Scientist: How does a nanobody grip a site that mixes greasy side chains and small hydroxyl groups with exposed loop backbone and a few charges? The target is elongation factor P from Sphingomonadaceae.

Target sequence: MLLALSLAAAAPPAFAVPGGEIGTLPTGRYQCERQDDATGLVSIRIPEGDFRVRASSSYAAEGKRGSYLLTGDHMVMTSGPFEGRAFRRASYGSLREIGSSGEPGKVRCVLGMRVMP

Starting nanobody: QVQLQESGGGLVQAGGSLRLSCAASGRISSTFAMGWFRQAPGKEREFVATVFRSSGLTVYADFVKGRFTLSRDNAKNMVYLQMNSLKPEDTAVYYCGAIDPDSGSFANLADFYWGQGTQVTVSS

Modelled complex:
């Protein structure tokens, strides 16, 4: 029964992202929602997942700040209250939340207001 | 300030391995990220891998595809890049970079502290 203990020491998440250019997201408030599988026509708001993208590769959520790393269309929140959340940019101002292996999730976060820095 | 010193570069045959090391000294807080960029002649400096000191969160460029592994020793302020299955395309100067994302932007290379670079050359 030694097993479970050693395995419980889960390694910190590791993300593979497209190489090359590091960029920034459009600034402003991103509002998150989950697709309701029952109808396919209804998205369920998840306001607790919302965040505001700020200048200089930062975001704000839950009254606190954090950083993000955007390479190509992959974004990982690297500190702050949402550390470890990762996204694939689907289009300008639209992000699909993904798992650490890149698997797409059901959460989408969309820029609702464009705010100049 | 922060000073960075790379080591471990050299000439290696395709398919071979190298281990790069970066020693950091100076004022490094728990919010820092440390990692590796590379720059081939005539190309822009590109992201390779980074690790965040407090959480251990690690991000890799897709082109390394499990061939490179970043590790750290926070007690010694060291990060390491184990590079396996090297290809001629990996030939570049590899730079250790450090940034405090609380005060700087990953998108702005001037916000990083940089080492002097170490040459990696992969022959076919």
């Amino acid at each position: 029964m030694l097993l479970a203990l050693s395995l419980a020491a889960a390694a910190p998440p590791a993300f593979a992202v497209p190489g090359g250019e590091i960029g920034t997201l459009p600034t402003g408030r991103y509002q998150c929602e989950r697709q309701d599988d029952a109808t396919g026509l209804v998205s369920i708001r998840i306001p607790e997942g919302d965040f505001r993208v700020r200048a200089s590769s930062s975001y704000a959520a839950e009254g606190k700040r954090g950083s993000y790393l955007l390479t190509g269309d992959h974004m990982v929140m690297t500190s702050g209250p949402f550390e470890g959340r990762a996204f694939r940019r689907a289009s300008y101002g639209s992000l699909r939340e993904i798992g650490s292996s890149g698997e797409p999730g059901k959460v989408r976060c969309v820029l609702g207001m464009r705010v100049m820095p | 300030q922060v000073q960075l010193q790379e080591s471990g570069g050299g000439l290696v045959q395709a398919g071979g391995s190298l281990r790069l090391s970066c020693a950091a000294s100076g004022r490094i807080s728990s919010t820092f990220a440390m990692g590796w960029f590379r720059q081939a002649p005539g190309k822009e400096r590109e992201f390779v891998a980074t690790v965040f000191r407090s959480s251990g969160l690690t991000v890799y460029a897709d082109f390394v595809k499990g061939r490179f592994t970043l590790s750290r020793d926070n007690a010694k302020n060291m990060v390491y890049l184990q590079m396996n299955s090297l290809k001629p395309e990996d030939t570049a100067v590899y730079y250790c970079g450090a940034i405090d994302p609380d005060s700087g932007s990953f998108a702005n290379l001037a916000d990083f502290y940089w080492g002097q670079g170490t040459q990696v050359t992969v022959s076919s």

Colleague: It has to bury the greasy parts while giving the polar groups partners. Every structure and binding effect here is predicted, not measured. Numbering runs sequentially along each chain, without an antibody scheme.

Scientist: The binder's P101, in CDR3, rests against the target's S67. Give me a call on P101L: keep, cut, or indifferent?

Colleague: Cut; predicted binding worsens. Leucine only grazes S67. Proline's ring restricts the backbone, so it may help hold this loop in shape.

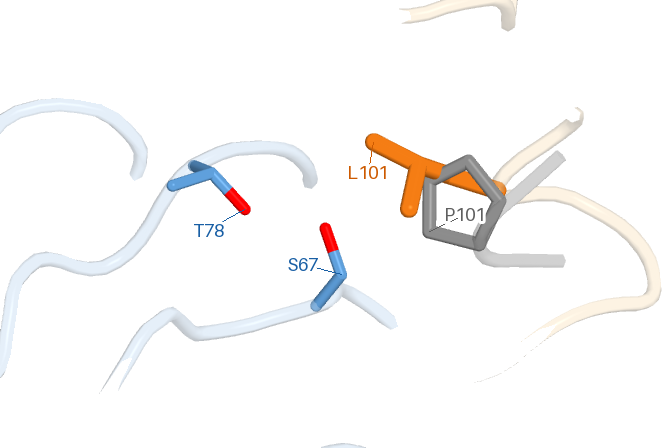
P101L beside target S67 and T78, with the old side chain gray, the new one orange and target residues blue. Only one of the repeated predictions is pictured each time, with dashes for its possible hydrogen bonds; the description keeps to bonds found in a majority of the models.

Scientist: The binder's S54, in CDR2, has no lasting target contact. Is binding preserved in the S54R variant?

Colleague: Preserved and improved, by prediction, so this becomes the parent sequence. Arginine finds no steady partner either, but binder framework residue E46 now packs against target G20, and binder F47 forms a backbone hydrogen bond with that glycine. The benefit may be indirect.

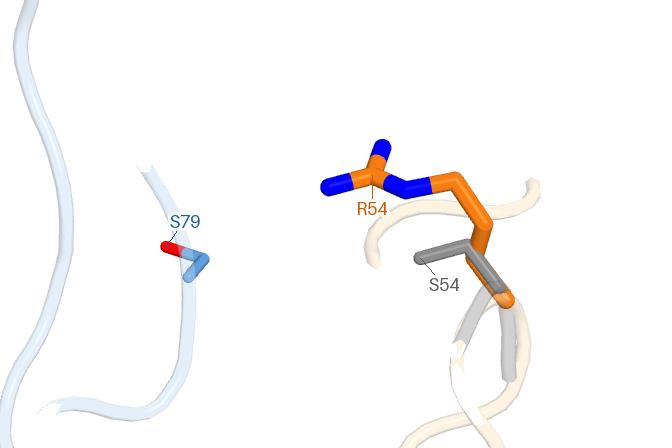
S54R near target S79.

Scientist: Back to P101, which sits on the target's S67. Which direction does affinity move with P101V?

Colleague: Downward, in the prediction. Valine still packs against S67, so that contact alone apparently isn't enough.

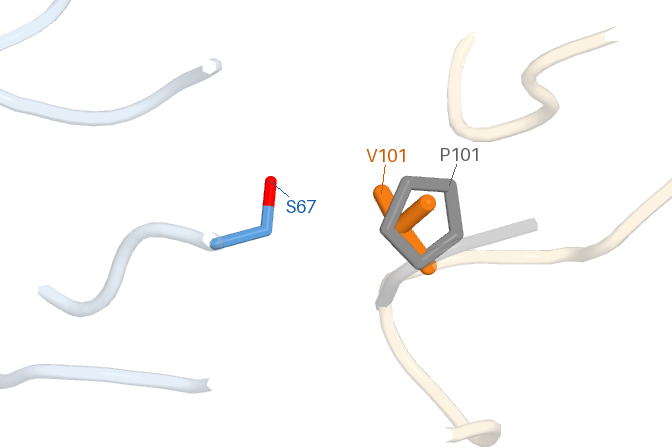
P101V beside target S67.

Scientist: With R54 in place, does P101L, at the same S67 contact, bring stronger binding than the parent sequence?

Colleague: No, predicted binding weakens sharply. Leucine hardly reaches S67, and binder E46 and F47 lose their contacts with target G20. A change in CDR3 seems to unsettle the framework's hold too.

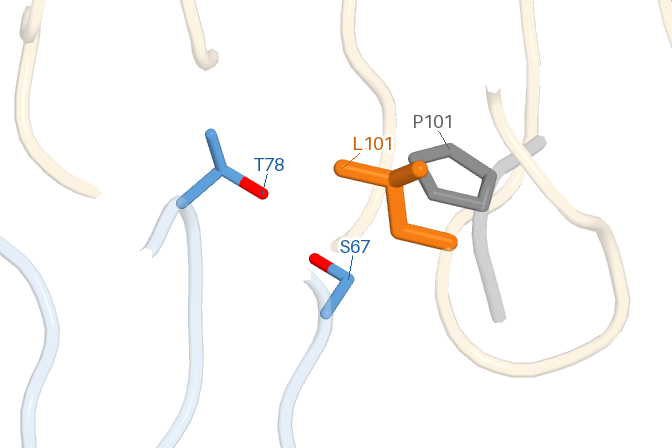
P101L with target S67 and T78.

Scientist: The binder's T58, in CDR2, makes backbone hydrogen bonds with target P13 and F15. Keep or cut T58P?

Colleague: Cut; predicted binding is far worse, and no reliable bound arrangement emerges. Proline has no amide hydrogen to donate and constrains the chain, which probably spoils the backbone pairing.

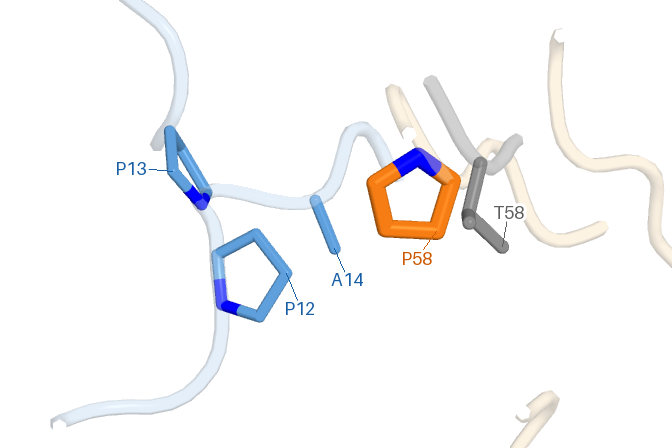
T58P near target P12, P13 and A14.

Scientist: Does binding survive T58D, at that same pairing with target P13 and F15?

Colleague: It's predicted to be reduced. Aspartate keeps the amide hydrogen, yet makes no steady target contact. Threonine favors an extended backbone more than either replacement does, which may be what the pairing needs.

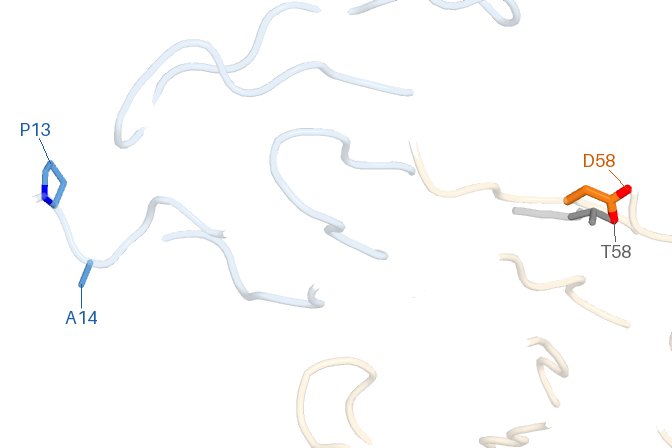
T58D near target P13 and A14.

Scientist: Which way does affinity go with P101A, a smaller side chain against target S67?

Colleague: Computed affinity goes down. Alanine just brushes S67. Small and large replacements both lose, which points toward proline's ring rather than size.

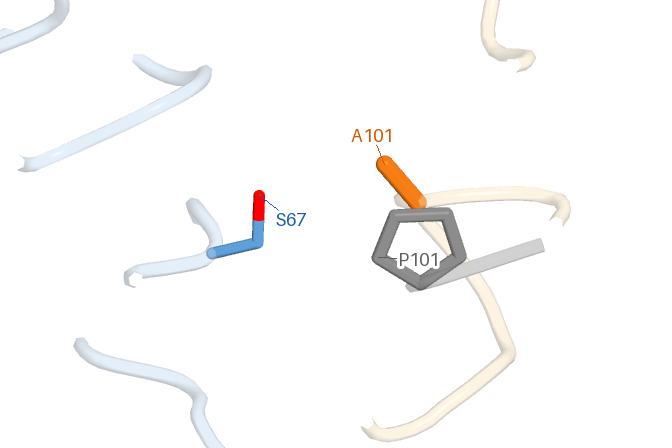
P101A beside target S67.

Scientist: The binder's F106, in CDR3, lies against target Y68 and L69. Does F106H strengthen binding?

Colleague: No, predicted binding is much weaker, and the variant has no dependable docked position. Histidine is smaller and more polar, probably a poor cover for this hydrophobic patch.

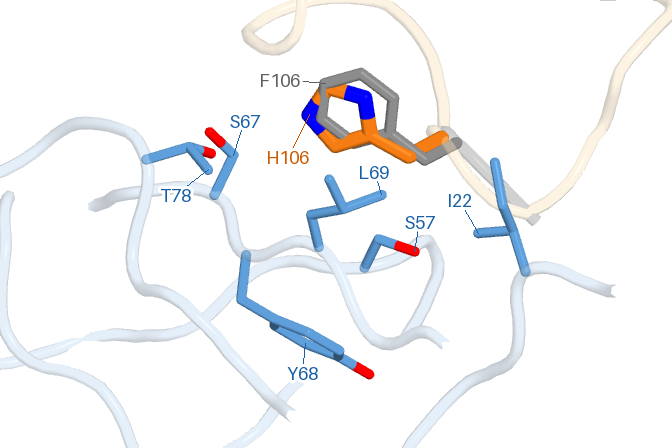
F106H among target I22, S57, S67, Y68, L69 and T78.

Scientist: Next door, binder S105 packs against target S56 and hydrogen-bonds to S57. What's your call on S105P?

Colleague: Cut; modelled binding falls steeply, and the binder's placement becomes uncertain. Proline removes the hydroxyl and restricts the backbone, and either could disrupt the fit against these serines.

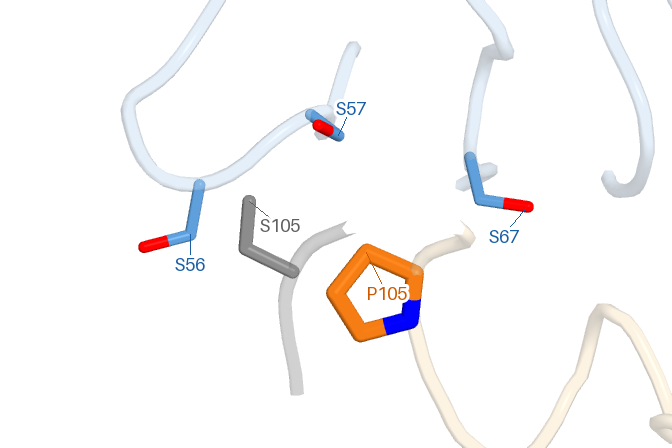
S105P near target S56, S57 and S67.

Scientist: The binder's A107, also in CDR3, nestles against target I22 and G23. Is binding preserved with A107V?

Colleague: No, it's expected to drop. Valine keeps both contacts and adds target T24. Binder R54 gains a salt bridge to target E83, and binder L57 reaches target V76. But binder S105 trades its hydrogen bond to target S57 for one to the S56 backbone. The extra bulk may nudge CDR3 out of its best fit.

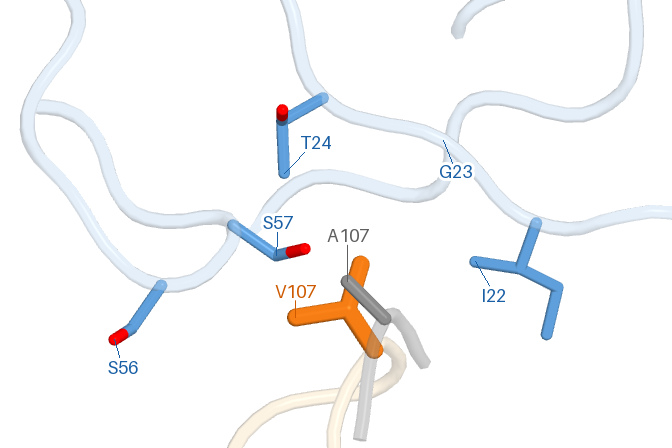
A107V among target I22, G23, T24, S56 and S57.

Scientist: The binder's F112, late in CDR3, has no steady hold on the target. Where does affinity move with F112Y?

Colleague: Upward, by prediction, and Y112 joins R54 in the parent sequence. Tyrosine only skims target I22, but the binder shifts: its F63 packs against target G20, while its P101 eases off target S67. The gain may come from that reseating, though the contacts don't settle it.

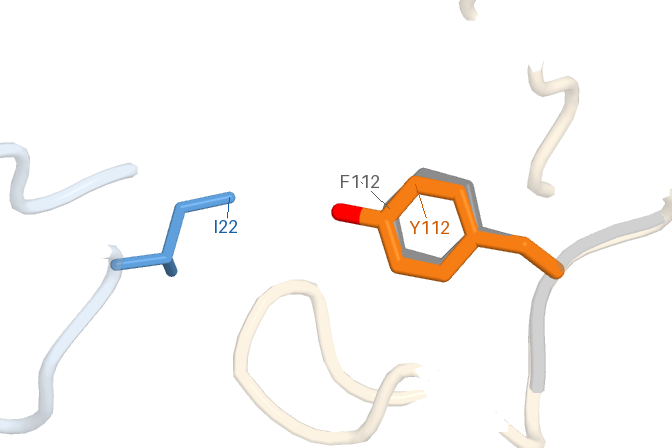
F112Y near target I22, with the old binder laid onto the new pose.

Scientist: Now that P101 only grazes target S67, does P101V beat the parent sequence?

Colleague: No, predicted binding weakens. Valine's contact is just as faint, which again suggests that proline matters for loop shape.

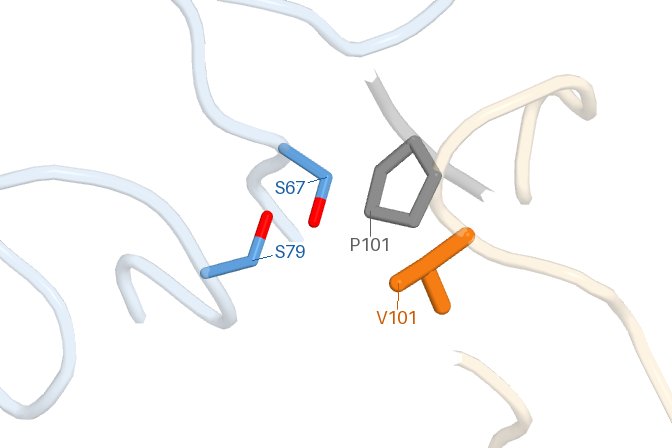
P101V near target S67 and S79.

Scientist: The binder's S55, in CDR2, hydrogen-bonds to target E83. Keep, cut, or indifferent on S55K?

Colleague: Cut; computed binding worsens. The binder shifts, and lysine lies against E83 without a hydrogen bond or salt bridge. Opposite charges look attractive, but the short serine probably places its donor better.

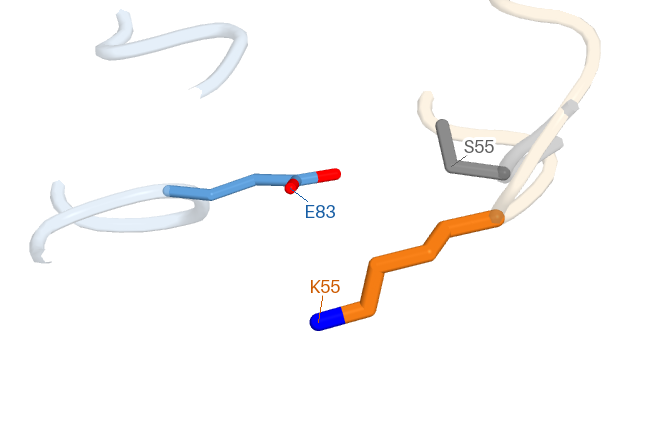
S55K beside target E83.

Scientist: Does binding hold up with S105G, where the binder's serine meets target S56 and S57?

Colleague: No, the prediction has it reduced. The binder moves, and glycine scarcely touches either residue. Both glycine and proline lack the hydroxyl, so its hydrogen bond likely matters.

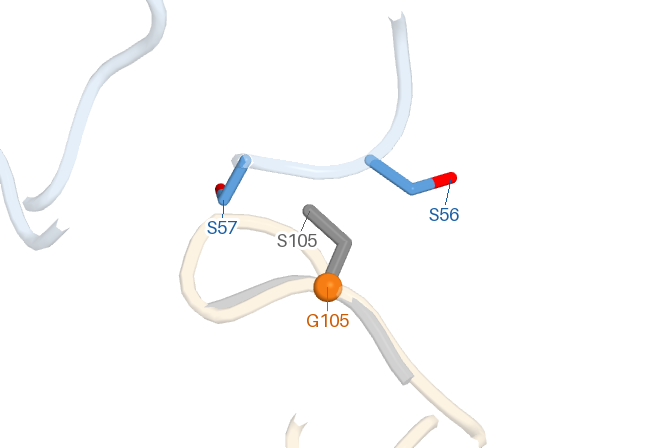
S105G near target S56 and S57, with the old binder laid onto the new pose.

Scientist: Which direction does affinity take with P101D, at that light contact with target S67?

Colleague: Downward, as modelled. Aspartate does hydrogen-bond to S67, and in a shifted pose binder A107 gains packing on target I22. However, binder S105 loses its bond to target S57. The new bond apparently can't repay the loss of that one and of proline's rigidity.

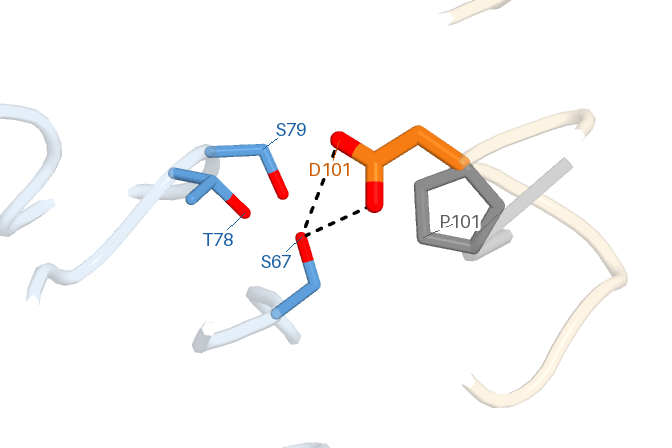
P101D near target S67, T78 and S79.

Scientist: The binder's L57, in CDR2, rests on target T78. Does L57F give stronger binding?

Colleague: No, it's predicted to be weaker. The ring reaches target F15, V76, T78, E83 and G84, and the binder shifts. Binder E44, F47 and T58 gain contacts with target E21, V17 and F15, respectively. Yet binder F47 leaves target T71, binder S55 loses its hydrogen bond to target E83, and binder D62 loses a salt bridge to target R88. The wider packing probably costs too much polar pairing.

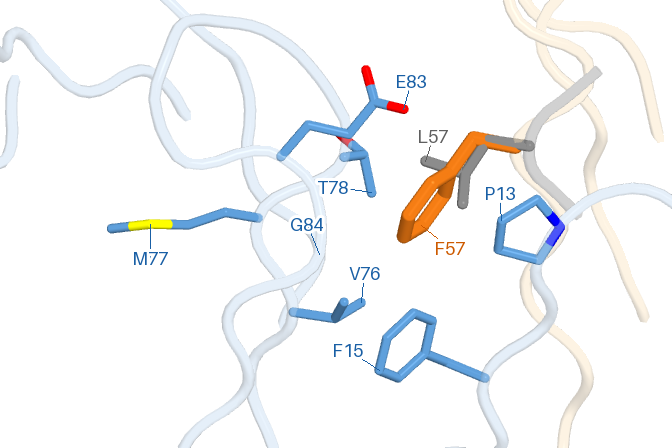
L57F among target F15, V76, T78, E83 and G84, with the old binder laid onto the new pose.

Scientist: The binder's D102, in CDR3, has no persistent target partner. Your call on D102E?

Colleague: Indifferent; predicted binding is about flat, and the parent sequence stays. Glutamate keeps the charge and finds no partner either.

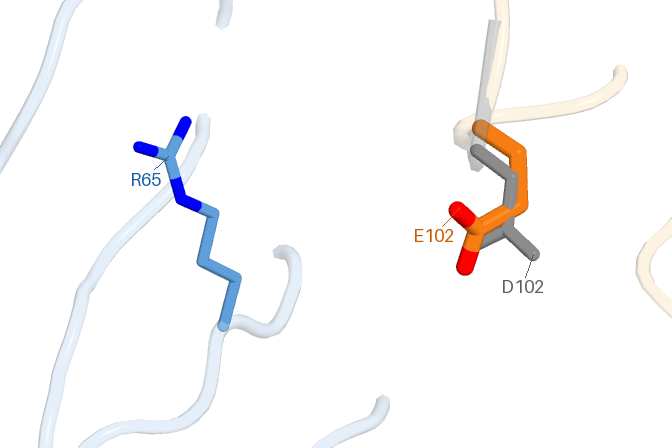
D102E near target R65.

Scientist: The binder's F52, in CDR2, packs against target T78. Is binding preserved with F52I?

Colleague: Preserved and improved in the prediction, so the swap stays. Isoleucine keeps the T78 contact. Binder L57, P101 and F106 gain packing on target G84, S67 and T78, respectively, while binder F63 leaves target G20 and F106 leaves target S57. A smaller hydrophobic side chain may let both loops close around T78.

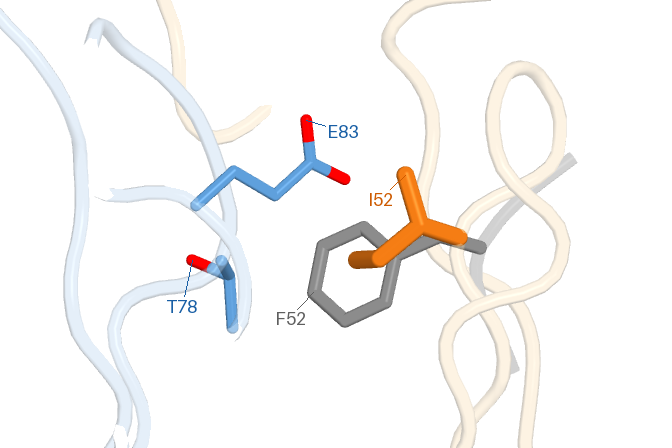
F52I beside target T78 and E83.

Scientist: Which design comes out best overall?

Colleague: The one carrying S54R, F112Y and F52I. It is predicted to bind far better than the start, with a confidently modelled interface.

Final nanobody: QVQLQESGGGLVQAGGSLRLSCAASGRISSTFAMGWFRQAPGKEREFVATVIRRSGLTVYADFVKGRFTLSRDNAKNMVYLQMNSLKPEDTAVYYCGAIDPDSGSFANLADYYWGQGTQVTVSS

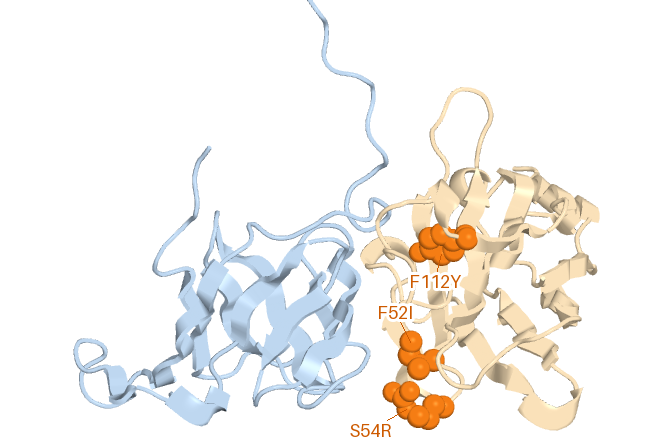
The whole final complex, with the target pale blue, the binder pale orange and side chains that differ from the start as orange spheres.

Scientist: So what does this target want from a binder?

Colleague: The predictions favor hydrophobic cover for target I22, Y68, L69, V76 and T78, shared among binder F37, F47, I52, L57, V59, F106 and A107. Of those varied, 52 and 57 do better aliphatic, 106 as a nonpolar ring, and 107 small. Proline suits binder position 101, and tyrosine suits 112.

They also favor well-placed polar partners: binder S105 for target S57, binder S55 for target E83, and the binder's F47 backbone for target G20. In the final model, salt bridges join binder R54 to target E83 and binder D62 to target R88. Threonine beats both replacements at binder position 58, although its early backbone bonds don't persist.

The predictions argue against proline at binder positions 58 or 105, histidine at 106, removing the hydroxyls at 55 or 105, and added bulk that gains contacts while displacing existing hydrogen bonds.